Student: Which surface does the binder cover? The target is ribonuclease P protein component 1, from an unclassified Candidatus Bathyarchaeota.

Target sequence: MRCLNTVLQDILVGKKAVIVKSRNPSYLNLSGTIIDETKETIMIDDGVKRRMIIKRGTTFHITLHDGTVLEIDGNMLVGRPEDRIKRRLRRRW

Starting minibinder: DPGRLVIIRMKPSEEQRERMMRVFEELARRLRESGKASYVELRYDPEEGVFTLRVRDNVDEVILLLEELLSQ

Structure prediction before any mutation:
């Protein structure tokens, strides 16, 4: 029997994100909700427009559901969420 | 090699600093005991009021465990 942890597949989607470091100055301080994630990008909806943000070279402030804010380097987020997690947790329980 | 470390920084409110200290200490302890994290370092900077966790592990597992601890 395979046990999949579906919580791990959507860790970032639904969380607030703020861009605090970027090679594109137009994105600095962009704030919104993460609505999708691909291997190399995070899509952020700022209430007006949806922006596709390259993970590499971008630093995010991610707000957890209790209001805790984490600063995370986007290089560490590269890869699809299911691929980052699935290999480790899928073995057995 | 910092390219393989998960680095998470967090600045708690003044009211939550002691709680966050306990949460991050437990997170570091759990990561070390798992046997899967080859490096775990937790640092608090009192001048900046910032916790820094550096761990060689999967970022999603670190966030998942942190959210579990925050829910307690």
């Amino acid at each position: 029997m395979r046990c999949l942890n579906t919580v791990l597949q959507d860790i970032l989607v639904g969380k607030k994100a703020v861009i605090v470091k970027s090679r594109n100055p137009s994105y600095l301080n962009l704030s919104g909700t993460i609505i999708d994630e691909t291997k190399e990008t995070i899509m952020i909806d700022d209430g007006v427009k949806r922006r596709m943000i390259i993970k590499r070279g971008t630093t995010f402030h991610i707000t957890l559901h209790d209001g805790t804010v984490l600063e995370i380097d986007g290089n560490m987020l590269v890869g699809r969420p299911e691929d980052r997690i699935k290999r480790r947790l899928r073995r057995r329980w | 090699d910092p390219g393989r470390l998960v680095i998470i920084r967090m600045k708690p409110s003044e009211e939550q600093r002691e709680r966050m200290m306990r949460v991050f200490e437990e997170l570091a302890r759990r990561l070390r005991e798992s046997g899967k994290a080859s490096y775990v370092e937790l640092r608090y900077d009192p001048e900046e009021g910032v916790f820094t966790l550096r761990v060689r592990d999967n970022v999603d597992e670190v966030i998942l465990l942190l959210e579990e601890l925050l829910s307690q």

Tutor: It covers an exposed strand and nearby helices, with hydrophobic side chains bordered by charged ones. The binder uses mainly its first strand and second helix. All structures and outcomes here come from computer models, with no experimental test.

Student: What about N to D at position 58? This binder loop residue hydrogen-bonds to the backbone of target R84.

Tutor: It ranks better than the start and is carried forward. D58 only grazes target R84, R87 and R88, but a negative charge probably suits those arginines. Binder K36 also leaves its like-charge contact with R88.

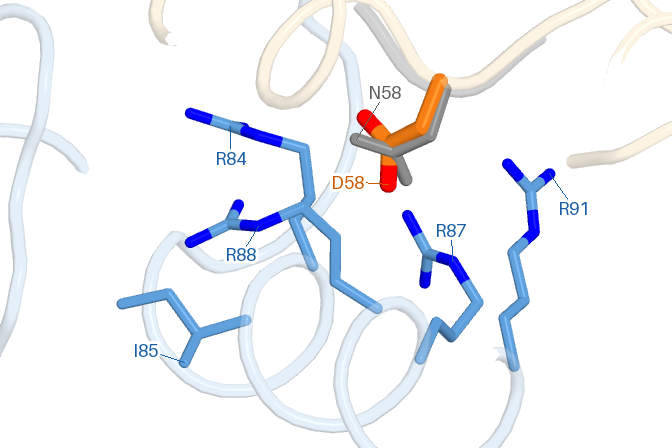
N to D at position 58 near target R84, R87 and R88, with the old side chain gray, the new one orange and target residues blue. Only one of the repeated predictions is pictured each time, with dashes for its possible hydrogen bonds; the discussion ignores those that don't recur across predictions.

Student: And M to K at position 10, in the first strand? The methionine rests against target T68 and L70.

Tutor: This mutant far outperforms the best design so far in silico, so we keep it. K10 still touches T68 and gains a salt bridge and backbone hydrogen bond with target D66, likely anchoring this end of the strand. The pose shifts: binder I7 now pairs with the backbone of target E71, and binder R9 with target V69.

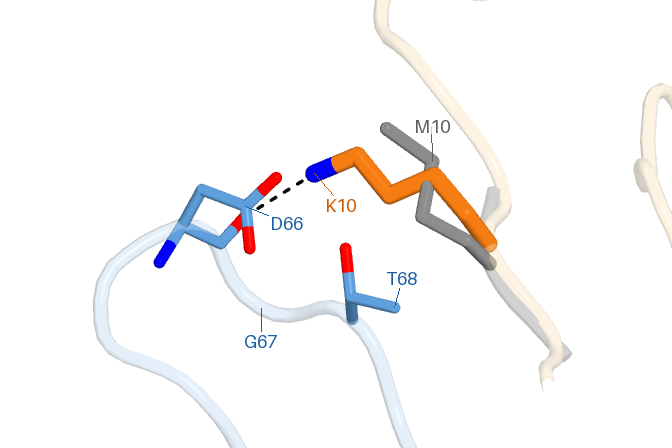
M to K at position 10 by target D66 and T68, with the old binder laid onto the new pose.

Student: What does G to E at position 35 do? That loop glycine has no steady target contact.

Tutor: It ranks far worse than the best design so far. The glutamate has no steady contact either, so the interface offers no explanation. The loop may need glycine's backbone freedom.

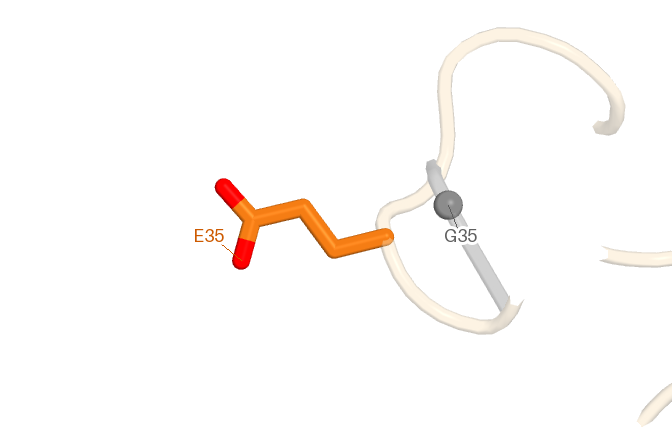
G to E at position 35, with the old binder laid onto the new pose and no target residue nearby.

Student: How about R to P at position 4? This loop arginine lies against target D73 and M76, forming a salt bridge with D73.

Tutor: The mutant is inferior by the score. Proline touches both residues but cannot form the salt bridge, which probably explains the drop.

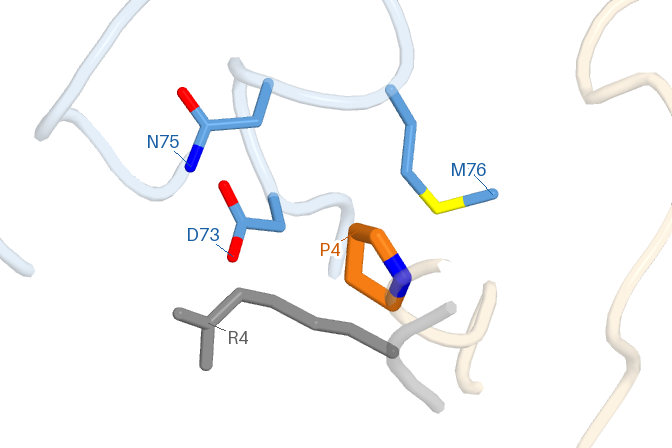
R to P at position 4 beside target D73 and M76.

Student: In the second helix, binder L70 leans on target D66. What about L to I at position 70?

Tutor: It underperforms in silico by a wide margin. Isoleucine touches target H65 and D66, but the pose shifts, and binder V6 replaces I7 in pairing with target E71. Branching close to the backbone may disturb the fit.

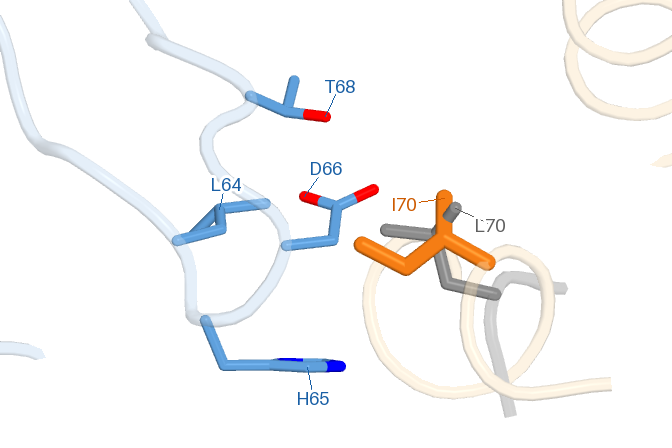
L to I at position 70 near target H65 and D66.

Student: And R to H at position 9? The arginine's backbone hydrogen-bonds to target V69.

Tutor: That ranks far worse. H9 merely brushes target T68, the pairing with V69 goes, and binder K10 loses its hold on target D66 and T68. Arginine seems to help seat this stretch of strand.

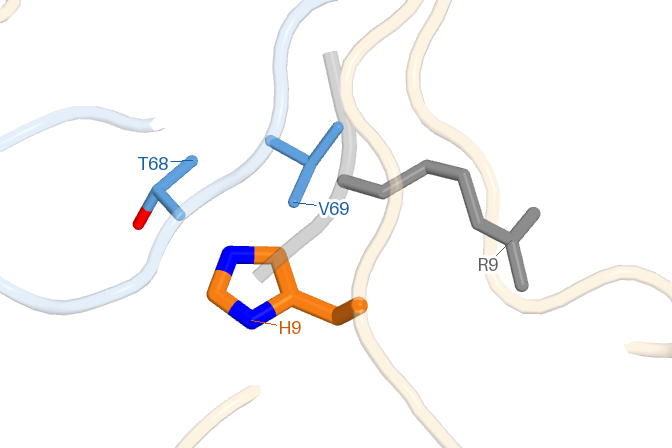
R to H at position 9 beside target T68 and V69.

Student: Binder I63, in the second helix, sits against target I11 and L70. What happens with I to L at position 63?

Tutor: By the score it is far inferior, and the binder cannot be placed with confidence. The two side chains are equal in size, so shape may matter here.

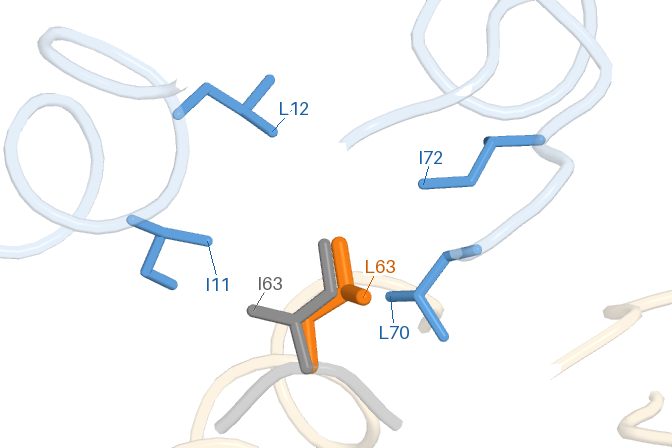
I to L at position 63 near target I11 and L70.

Student: What about I to Y at position 63, facing the same residues?

Tutor: It too ranks far worse, with no reliable pose. Both results suggest a close fit around isoleucine, though uncertain structures cannot show a specific clash.

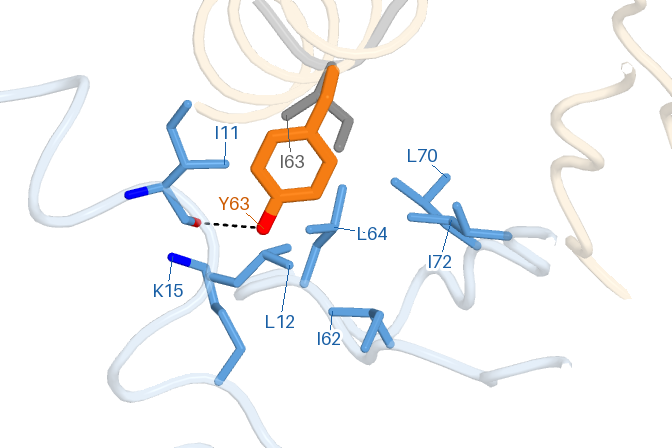
I to Y at position 63 near target I11, K15 and L70.

Student: And L to A at position 70, where the binder's leucine meets target D66?

Tutor: The mutant heavily underperforms in silico. Alanine hardly reaches D66. Taken with the isoleucine result, this suggests that both leucine's reach and its shape count.

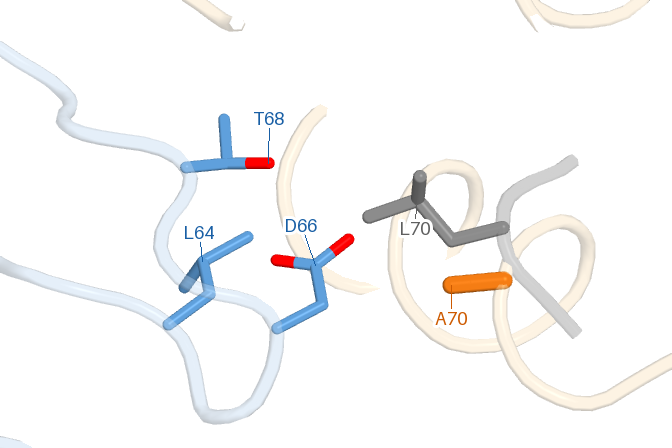
L to A at position 70 near target L64, D66 and T68.

Student: In the first helix, F24 only skims target T68. How does F to L at position 24 fare?

Tutor: It is far inferior by the score. Leucine makes no steady target contact, the pose shifts, and pairing with target E71 again passes from binder I7 to V6. The ring may support the binder's own core.

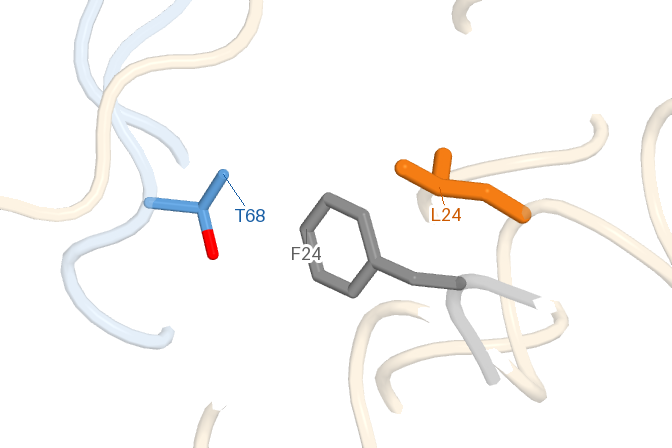
F to L at position 24 near target T68.

Student: What of M to R at position 20? That methionine, in the same helix, lightly touches target D66.

Tutor: It ranks far worse. Arginine finds no steady partner, and binder K10 loses its bonds to D66. A second positive charge may unsettle that lysine, or the binder's internal packing may suffer.

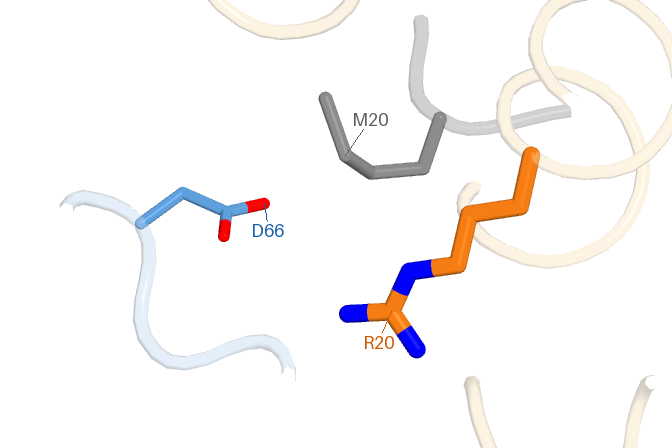
M to R at position 20 near target D66.

Student: And R to N at position 9, where the binder's backbone pairs with target V69?

Tutor: In silico it underperforms badly. N9 has no steady contact, and binder K10 loses its hydrogen bond to target D66 and its contact with T68. As with histidine, a shorter side chain appears to loosen the strand.

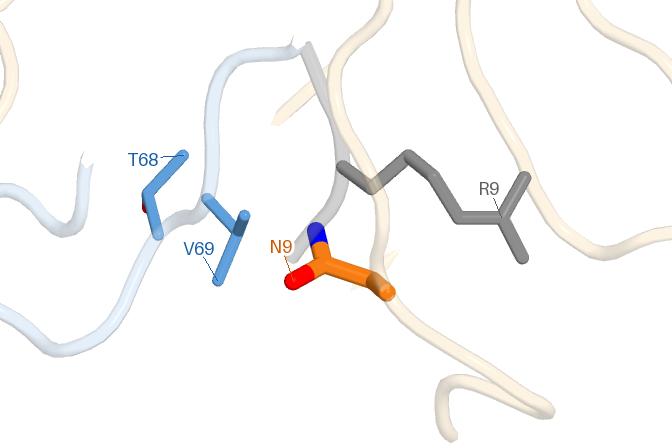
R to N at position 9 beside target T68 and V69.

Student: What about D to F at position 60? This aspartate in the second helix lies against target R84 and forms a salt bridge with it.

Tutor: The mutant is far superior by the score and becomes the best design so far. F60 nestles against target I11, L12, L77 and R84. Covering that hydrophobic patch probably outweighs the lost salt bridge. Binder K36, D57 and E61 also gain contacts with target R91.

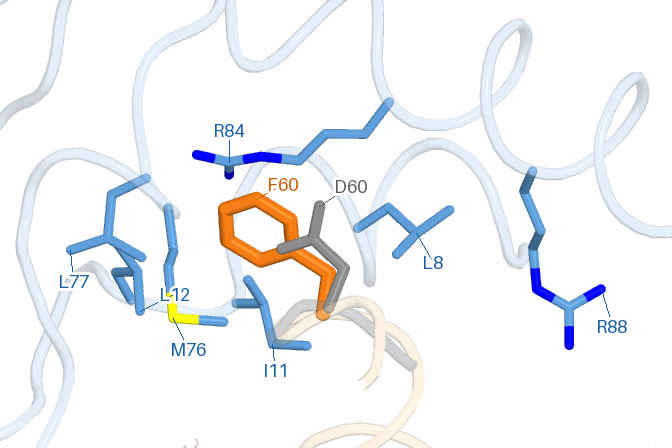
D to F at position 60 among target I11, L12, L77 and R84.

Student: How does L to F at position 66 compare? This leucine in the second helix touches target L64.

Tutor: It ranks far worse than the design carrying F60. The ring reaches target L64 and L70, but binder K36 and D57 lose their polar bonds to target R91. Extra bulk may nudge the binder out of position.

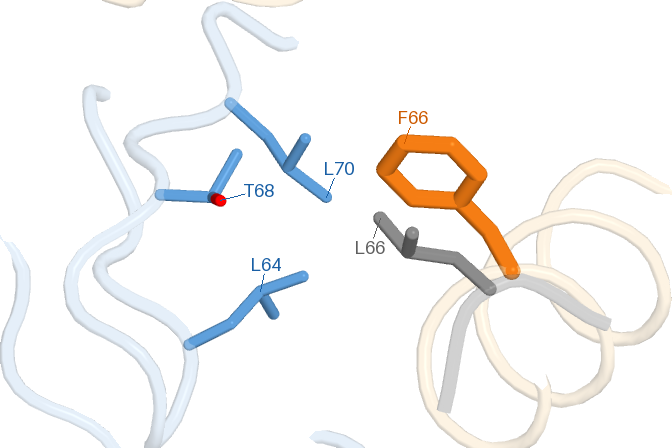
L to F at position 66 beside target L64 and L70.

Student: And K to A at position 36? The loop lysine lies along target R91 and hydrogen-bonds to its backbone.

Tutor: It strongly underperforms in silico. Alanine scarcely touches R91, and binder D57 loses its salt bridge there too. Lysine probably helps hold that arginine in place.

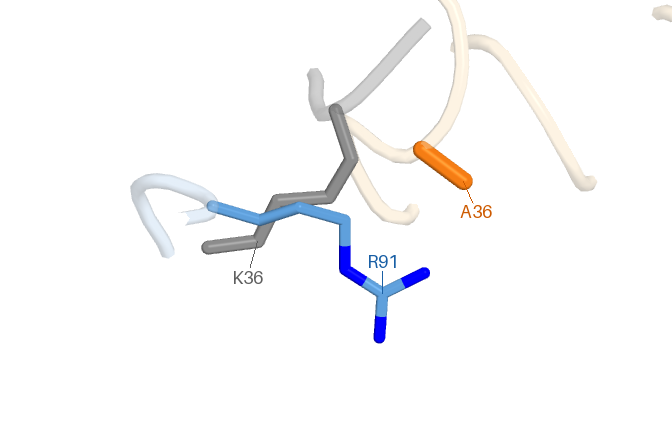
K to A at position 36 near target R91, with the old binder laid onto the new pose.

Student: What about I to V at position 8? This first-strand isoleucine rests on target L70.

Tutor: The result is far inferior by the score. V8 instead touches target V69 and pairs with its backbone, while binder K36 loses target R91. The smaller side chain may let the strand settle differently.

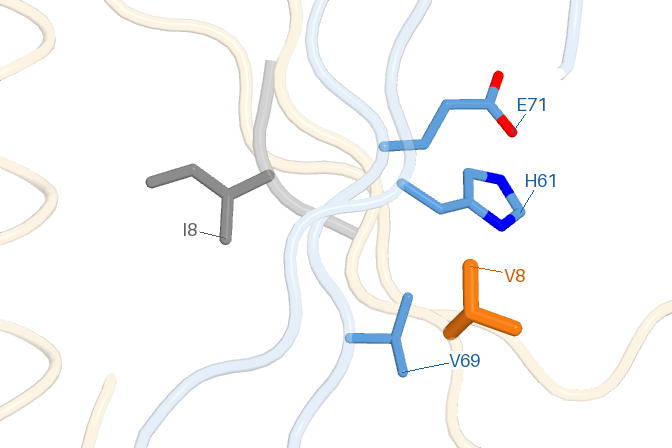
I to V at position 8 near target V69 and E71, with the old binder laid onto the new pose.

Student: And L to I at position 66, where the binder's leucine contacts target L64?

Tutor: It ranks far worse. Isoleucine only grazes target L64 and L70, and binder K36 again loses target R91. Since phenylalanine also fares poorly, leucine's shape seems to matter more than hydrophobicity alone.

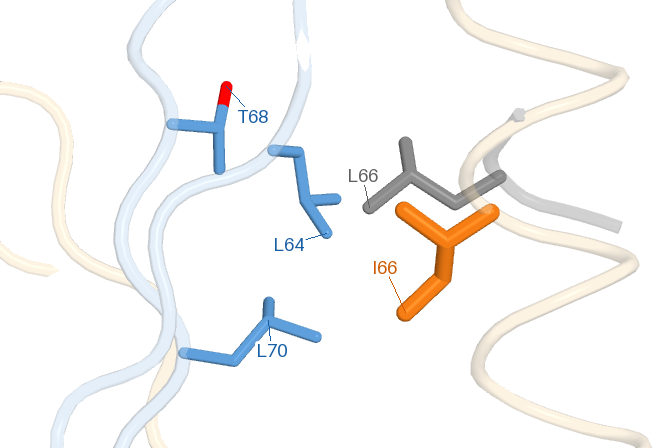
L to I at position 66 near target L64 and L70.

Student: Which design is best overall?

Tutor: The one combining N to D at position 58, M to K at position 10 and D to F at position 60. It ranks far better than the start, with a confidently predicted interface.

Its sequence: DPGRLVIIRKKPSEEQRERMMRVFEELARRLRESGKASYVELRYDPEEGVFTLRVRDDVFEVILLLEELLSQ

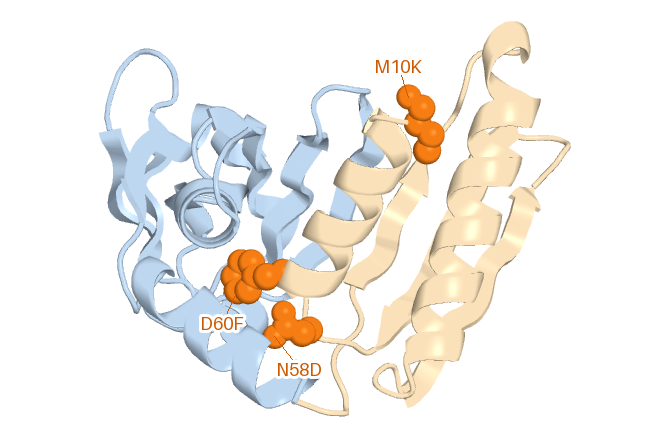
The whole final complex, with the target pale blue, the binder pale orange and side chains that differ from the start as orange spheres.

Student: So what does this target want from a binder?

Tutor: The predictions favor a hydrophobic center on the binder's second helix: F60 over target I11, L12 and L77, I63 against target I11 and L70, and leucines at binder positions 66 and 70. Alongside it, they favor a strand paired with target V69 and E71, keeping binder I8 and R9.

Around the rim, they favor complementary charges. Binder R4, R9 and K10 meet target D73, E71 and D66, respectively, while binder D57, D58 and E61 meet target R91, R87 and R88. Binder K36 adds a bond to the backbone of R91.

They disfavor shortening those basic side chains or reshaping the fitted hydrophobic ones, even by exchanging leucine and isoleucine. They also favor keeping binder M20, F24 and G35, which make little or no target contact but may support the fold.